Side-chain swaps in an antibody Fv against a bacterial Mop domain-containing protein

Target, a bacterial Mop domain-containing protein: MAAFVGTETIVPGRVQEVADGLAAVKVGERLIEAGGEVAAGDGVLVCIRPEDVTLGPPGDGGPTSARNRLPATVTRITPAGPWVRVELDAGFPLVALITKQSLEELSLAPGSAAVATLKATAVHLIRRQVTGDR

Starting Fv (each chain numbered sequentially, with H: marking heavy-chain residues, L: light-chain residues and no prefix the target's): VH: QVQLVQSGAEVKKPGASVKVSCKASGYTSTYPAIHWVRQAPGQGLEWMGNIYTSSGKTNYAEKFKNRVTMTRDTSISTAYMELSRLRSDDTAVYYCARPKDGSSTLYWGQGTLVTVSS VL: DIVMTQSPLSLPVTPGEPASISCRSSQNLESVNGIYYLEWYLQKPGQSPQLLIYKASNRASGVPDRFSGSGSGTDFTLKISRVEAEDVGVYYCFQRSHDLPTFGQGTKVEIK

Backbone model:
Amino acid sequence: MAAFVGTETIVPGRVQEVADGLAAVKVGERLIEAGGEVAAGDGVLVCIRPEDVTLGPPGDGGPTSARNRLPATVTRITPAGPWVRVELDAGFPLVALITKQSLEELSLAPGSAAVATLKATAVHLIRRQVTGDR
Amino acid sequence: QVQLVQSGAEVKKPGASVKVSCKASGYTSTYPAIHWVRQAPGQGLEWMGNIYTSSGKTNYAEKFKNRVTMTRDTSISTAYMELSRLRSDDTAVYYCARPKDGSSTLYWGQGTLVTVSS
Amino acid sequence: DIVMTQSPLSLPVTPGEPASISCRSSQNLESVNGIYYLEWYLQKPGQSPQLLIYKASNRASGVPDRFSGSGSGTDFTLKISRVEAEDVGVYYCFQRSHDLPTFGQGTKVEIK
Repeated sequence: MAAFVGTETIVPGRVQEVADGLAAVKVGERLIEAGGEVAAGDGVLVCIRPEDVTLGPPGDGGPTSARNRLPATVTRITPAGPWVRVELDAGFPLVALITKQSLEELSLAPGSAAVATLKATAVHLIRRQVTGDR
Repeated sequence: QVQLVQSGAEVKKPGASVKVSCKASGYTSTYPAIHWVRQAPGQGLEWMGNIYTSSGKTNYAEKFKNRVTMTRDTSISTAYMELSRLRSDDTAVYYCARPKDGSSTLYWGQGTLVTVSS
Repeated sequence: DIVMTQSPLSLPVTPGEPASISCRSSQNLESVNGIYYLEWYLQKPGQSPQLLIYKASNRASGVPDRFSGSGSGTDFTLKISRVEAEDVGVYYCFQRSHDLPTFGQGTKVEIK
């Protein structure tokens, strides 16, 4: 197999609250829902795999089981083997992998608006040690 | 149809600053990149920079990067371009442009004439 | 920055005849296999620019089929199969494949 060139999204965040088994994590100016063993006030790394990000057209989508709906701007579109790697500004840097067919169907170009969706179960949290005494 | 409505014409003296606004004047729930382009009298189009509206991240053309600041307020669907230390050769029509509904097609504001004179 | 070079810069035309405008980029503009974020705009006298062609070869909505775009790599062409009086103005190529988009210098099309 050729080496996978997908880049994970790894960004710092802070847990704002935890309710019903879900954490609300602030990343930049956005709130991201994720599962995990974390507490309010925790510093975390938010990890999102490109293959777990679904892209859709801008505007309100219909009902979905995905908890995270992130209005975004396309920043760069590059090849990734048989896939297309789409870099986005979702209020933080985000990467999606899509097909060339999806790229065409969504009419994406650098600067286009899109909506990124992902399930809370696809958002992985790694608790950060903020200082050496914690 | 979403329309881009820019602030009105301005007359400025050399050394001053100008801030041009660009508002989507229809229904919009999108976060596209907003481009700023200027055109001096009798000259071609010159790309100045853009702003990615979700984060506010900017990219500036080298010619302007020390004098231009682009910002946005997503709550009122408005982008701003501020150019400082104005010179007479900054006299131009300043346009904003954005993709329509997230497509690859751009549409343009009406333009804002900025005149820099003593 | 990617330099976009148009030729010719001035193009006098007779209505009913074809016209062709060249745009060359200083770097390959291919983003994904076969996809170029290369656009053509027409600015009619006294108006804001209007999109004619996107992704090198796609006509924007409402653009007459006498306009066509082609090209790949670094060389792109806008053709007008039969020029009409309403087609006068300045034509620009514009690339968005790179982080810093750039315009060509413009080609002024006018009736001779």

Every structure and outcome here is a computed prediction, and none comes from an experiment.

The first design makes the swap L:S97G, and its predicted binding outperforms the starting Fv. The serine, in CDR-L3, has no lasting contact with the target, and the glycine only grazes P110. A smaller, more flexible residue may help the loop settle beside that proline, though so faint a contact explains little. This design becomes the running best.

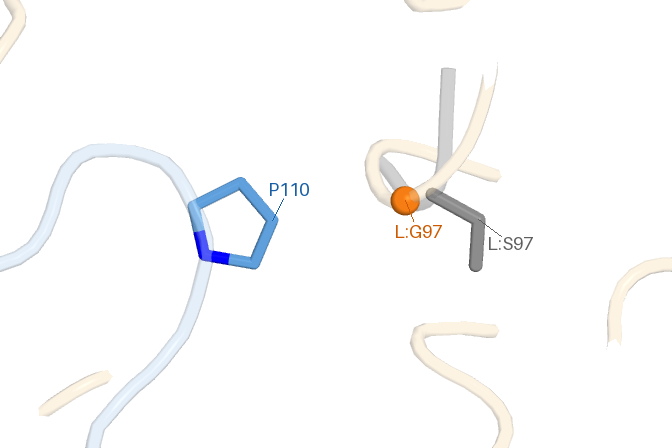
L:S97G beside P110, with the old side chain in gray, the new one in orange and target residues in blue. Dashes in these pictures mark polar contacts in a single prediction; the text counts only contacts that most of the models share.

On the matter of H:S54D, predicted binding suffers badly. This CDR-H2 serine hydrogen bonds to R30 and to the backbone of P71, D89 and G91, while resting against D89 and A90. With aspartate, the complex cannot be modelled reliably. A carboxylate normally cannot donate a hydrogen bond as a hydroxyl does, and it brings negative charge close to D89, which probably outweighs any attraction to R30. The serine stays.

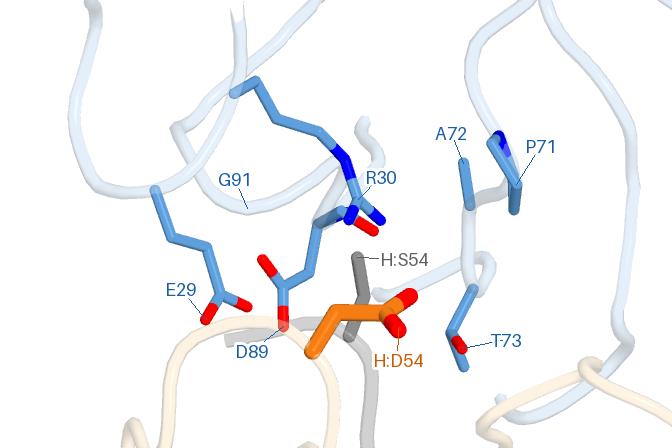
H:S54D with R30, P71, D89 and G91.

H:P32S, applied to the running best, yields what is predicted to be a looser binder. The CDR-H1 proline leans on A113, whereas the serine makes a backbone hydrogen bond to T73. H:P99 gains contact with G111, but H:A33 loses its packing and backbone pairing with that glycine, and H:T30 leaves P58. The new bond seems a poor trade for the loop's former seating, and the swap is dropped.

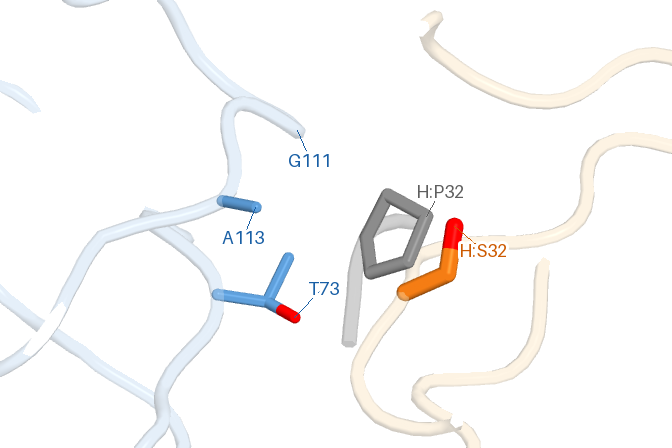
H:P32S with T73, G111 and A113.

Logged H:Y31R with L:I35N. Predicted affinity: much worsened. In the running best, the CDR-H1 tyrosine lies against P71 and bonds to T73 through its backbone, and the CDR-L1 isoleucine touches K100. The variant has no trustworthy placement on the target. Arginine might be repelled by nearby R30, and asparagine offers less nonpolar surface to the lysine's hydrocarbon stem, but either swap could be responsible. Neither is kept.

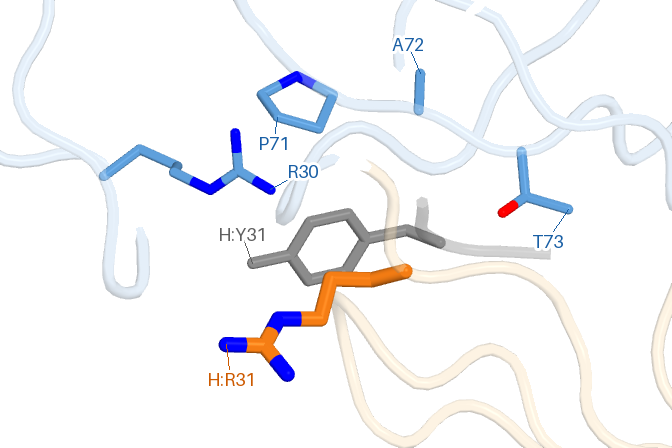
H:Y31R with R30, P71, A72 and T73.

With H:A33Q and L:R96Y, modelled binding falls far short of the running best. H:A33 sits against G111, backbone bonded to backbone, and L:R96 in CDR-L3 hydrogen bonds to the backbone of neighboring P110. The variant's position on the target is too uncertain to read contacts from. Glutamine may crowd the close approach to G111, and tyrosine may not reproduce the arginine's bond. Both are discarded.

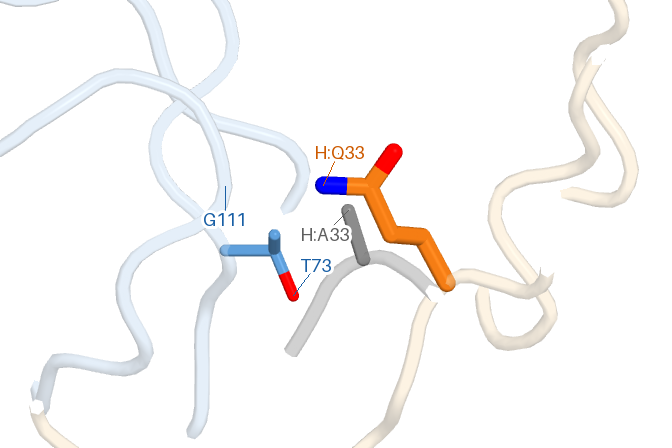
H:A33Q with T73 and G111.

For H:T53P together with L:A56D, predicted binding improves. Position H:53 in CDR-H2 just brushes T73 before and after, and L:56 in CDR-L2 makes no persistent contact as either residue. Elsewhere, H:P99 gains packing against G111 and H:S54 loses its bond to the D89 backbone. Proline might steady the loop, but the contacts do not account for the gain or assign it to one swap. Both enter the running best.

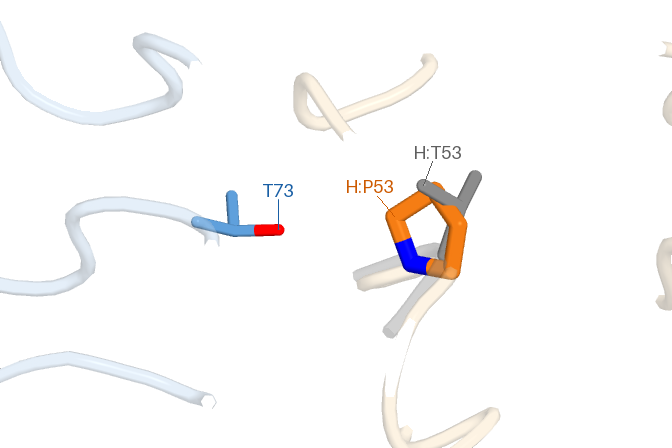
H:T53P beside T73.

L:S31F yields a far looser binder in the prediction. The CDR-L1 serine hydrogen bonds to the backbone of I77, and with phenylalanine no dependable arrangement of the complex emerges. The ring cannot make that bond and is probably too large for a place so near the target's main chain. The serine is retained.

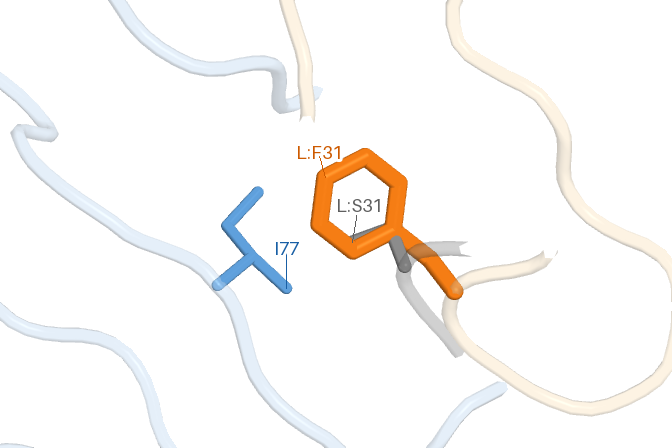
L:S31F beside I77.

Logged H:Y52R with L:R96H. Computed affinity: sharply worsened. The CDR-H2 tyrosine lies across T73, T75 and D89. Arginine keeps those contacts and adds a salt bridge to D89. The shorter histidine at L:96, however, loses the bond to the P110 backbone and only skims A109 and P110. L:I35 gains E104, while H:P99 leaves G111, H:D101 leaves P58 and H:S104 loses its backbone pairing with S107. Whichever swap does the damage, a new salt bridge is not enough to offset it, and the pair is dropped.

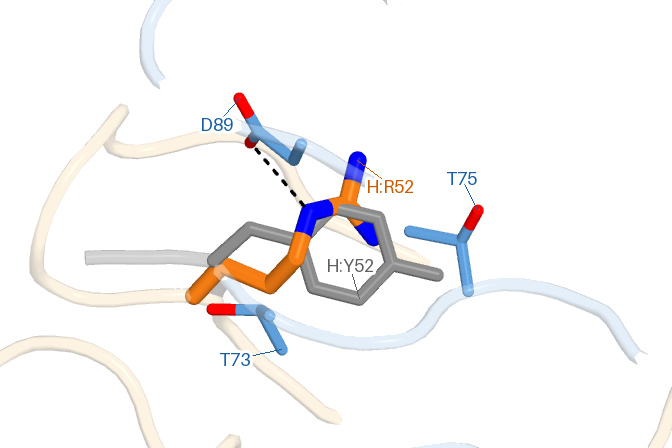
H:Y52R with T73, T75 and D89.

The design carrying H:T30S and H:Y52S is predicted to underperform the running best by a wide margin. Position H:30 in CDR-H1 touches P58 either way. Serine at H:52 hydrogen bonds to T73 and D89 but does not reach T75. H:S54 also loses its bonds to R30 and the P71 backbone, and H:D101 leaves P58. The tyrosine's broad ring may support this whole patch better than added hydrogen bonds can, though that swap is not tested alone. Neither change is kept.

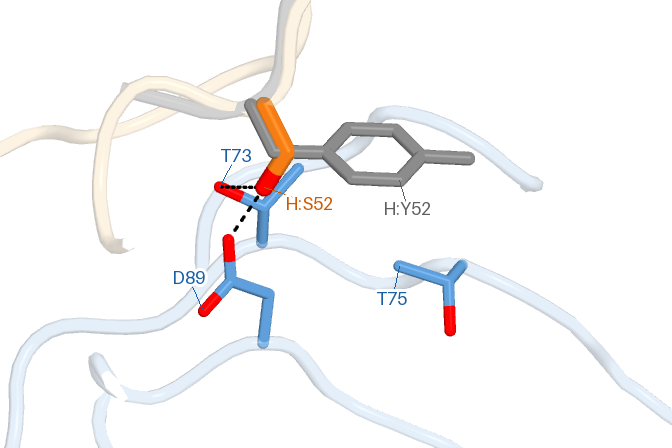
H:Y52S with T73, T75 and D89.

With H:S29W and L:Y37F, predicted binding is essentially unaffected. Tryptophan in CDR-H1 turns a glancing contact with G59 into packing against G59 and P71. Phenylalanine in CDR-L1 still covers I77, A109 and P110, but gives up the tyrosine's contact with L108, including the hydrogen bond to its backbone. The hydroxyl may be dispensable, or the tryptophan may compensate for it. The running best stands.

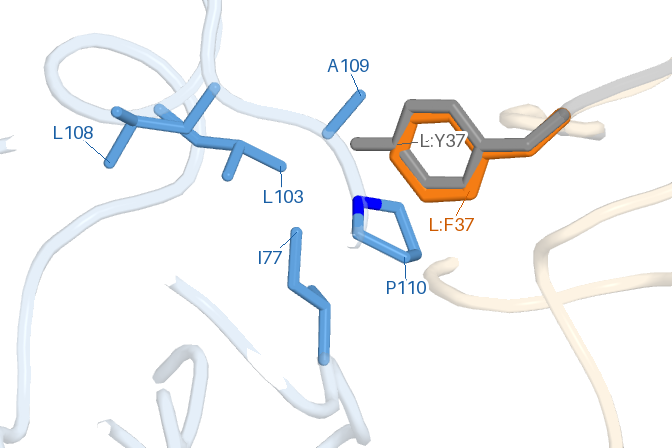
L:Y37F with I77, L108, A109 and P110.

H:P32N and H:P99T, applied together, yield a binder predicted to be tighter. Asparagine keeps the proline's contact with A113 and adds a hydrogen bond to its backbone. Threonine in CDR-H3 rests on G111 and S112, as proline did. H:S29 takes up contact with P58 as H:T30 and H:D101 release it, H:P53 settles against T73, and H:S104 loses its backbone pairing with S107. Unlike the earlier serine at H:32, asparagine holds A113 and leaves H:A33 paired with G111. That plausibly helps, although the credit cannot be divided between the swaps. Both join the running best.

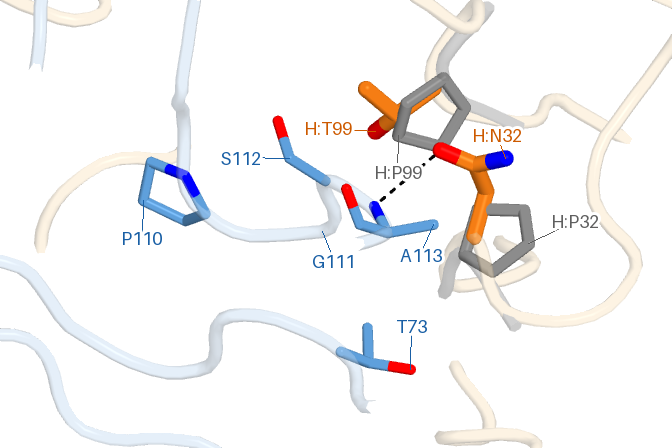
H:P32N and H:P99T with G111, S112 and A113.

Logged L:V32A with L:N33T. Predicted affinity: greatly worsened. In CDR-L1, the valine nestles against T78 and V84, and the asparagine's backbone bonds to K100. Alanine touches T78 and P79 instead, while threonine moves onto V84 and loses the K100 bond. L:S31 lets go of I77, L:I35 of K100 and H:P53 of T73, though H:D101 regains P58. The pattern suggests that the light-chain loop has slipped out of register, and both swaps are dropped.

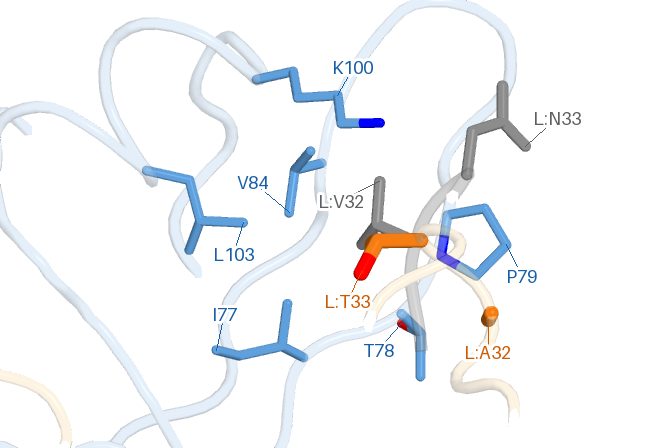
L:V32A and L:N33T with T78, P79, V84 and K100.

The modelled binding of the H:Y31H and H:T99N variant parallels the running best. Histidine preserves the tyrosine's packing against P71 and its backbone bond to T73, so a smaller ring appears adequate. Asparagine stays on G111 and S112 and adds a bond to the P110 backbone. L:Y37 gains packing with L108, while H:P53 loses T73 and H:S54 loses its bond to R30. Gains and losses may cancel, and the running best is unchanged.

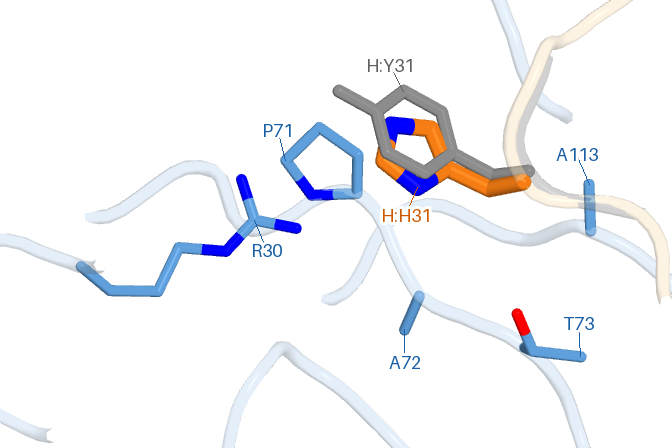
H:Y31H with P71 and T73.

On the matter of H:S29F with H:S104G, predicted binding suffers. Phenylalanine gives up the serine's contact with P58 and finds no stable partner. In CDR-H3, position H:104 shifts from lightly touching S107, L108 and A109 to lightly touching P110, G111 and S112. H:Y31 picks up P58 and A113, and H:S54 bonds to the G91 backbone, but H:P53 leaves T73 and H:A33 loses its packing and backbone bond with G111. That last loss also accompanies the decline with H:P32S, which suggests the pairing matters. The swaps are set aside.

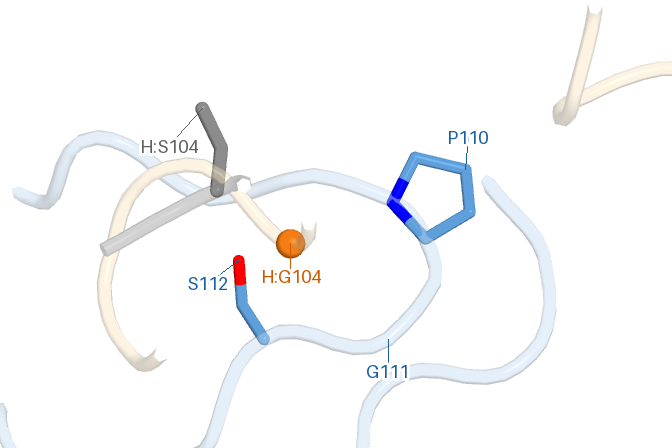
H:S104G with P110, G111 and S112, the old binder laid onto the new pose.

H:S103N yields a binder expected to be much looser. The CDR-H3 serine has only marginal contact with S107 and S112. Asparagine presses against S107 and hydrogen bonds to it, and the only loss elsewhere is the contact of H:P53 with T73. These changes do not explain so large a drop. The serine stays.

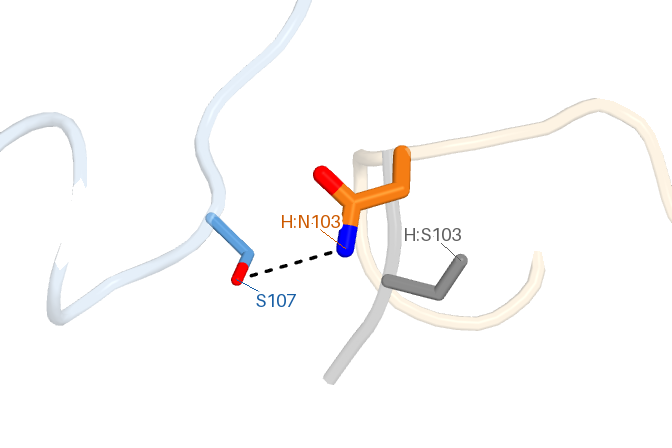
H:S103N beside S107.

Logged H:N32Y with L:Y37I. Predicted affinity: severely worsened. Tyrosine at H:32 lies against S112 and A113 but lacks the asparagine's bond to the A113 backbone. Isoleucine at L:37 reaches only A109, giving up I77, P110 and the bond to L108. H:G102 gains a backbone bond to S107, while H:S29 leaves P58, H:P53 leaves T73 and L:S31 loses its bond to I77. Since phenylalanine is tolerated at L:37 in an earlier pair, losing the ring is a plausible cause, though H:N32Y may contribute too. Neither is kept.

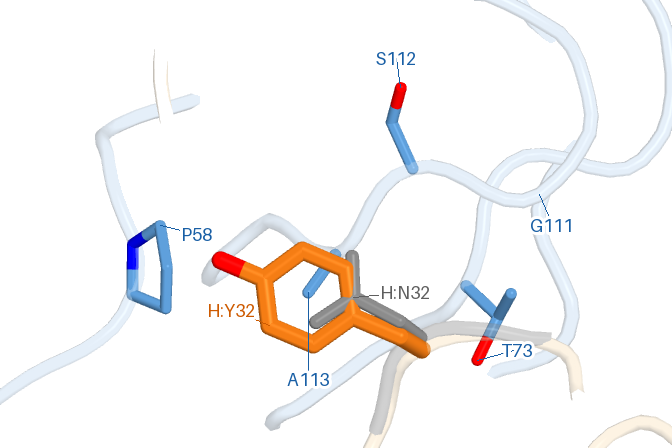
H:N32Y with S112 and A113.

The best design overall carries L:S97G, H:T53P, L:A56D, H:P32N and H:P99T. It is predicted to bind far better than the starting Fv, and its interface is modelled with confidence.

Final Fv: VH: QVQLVQSGAEVKKPGASVKVSCKASGYTSTYNAIHWVRQAPGQGLEWMGNIYPSSGKTNYAEKFKNRVTMTRDTSISTAYMELSRLRSDDTAVYYCARTKDGSSTLYWGQGTLVTVSS VL: DIVMTQSPLSLPVTPGEPASISCRSSQNLESVNGIYYLEWYLQKPGQSPQLLIYKDSNRASGVPDRFSGSGSGTDFTLKISRVEAEDVGVYYCFQRGHDLPTFGQGTKVEIK

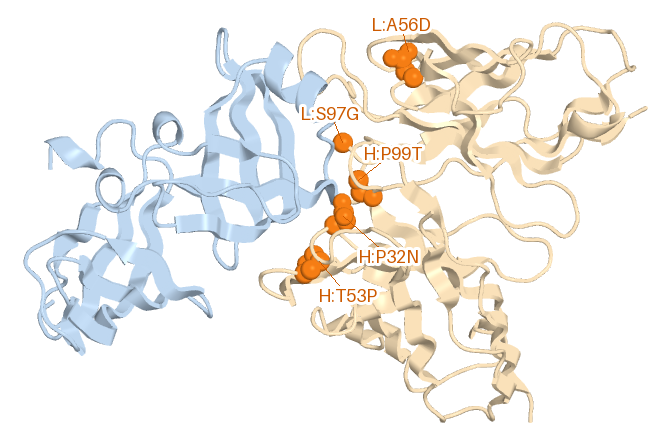
The whole final complex, with the target in pale blue, the binder in pale orange and side chains that differ from the start as orange spheres.

Against this target, the predictions favor compact polar side chains that reach exposed backbone, supported by aromatic rings. The clearest cases, each tested alone, are serine at H:54 beside R30, P71 and D89, and serine at L:31 beside I77. Serine is also preferred over asparagine at H:103, and glycine over serine at L:97.

Evidence from paired swaps is less certain. Along the stretch from L108 to A113, it favors an aromatic ring at L:37, arginine at L:96 bonding to P110, alanine at H:33 paired with G111, and asparagine at H:32 bonding to A113, alongside threonine or asparagine at H:99. Around T73, it favors tyrosine at H:52 and tyrosine or histidine at H:31. It also supports keeping L:V32 against T78 and V84, and L:N33 and L:I35 against K100.

The predictions argue against negative charge at H:54, bulk at L:31 and changes that pull H:A33 away from G111. They also argue against trading established contacts for a new hydrogen bond or salt bridge, since several designs gain one and still fare worse.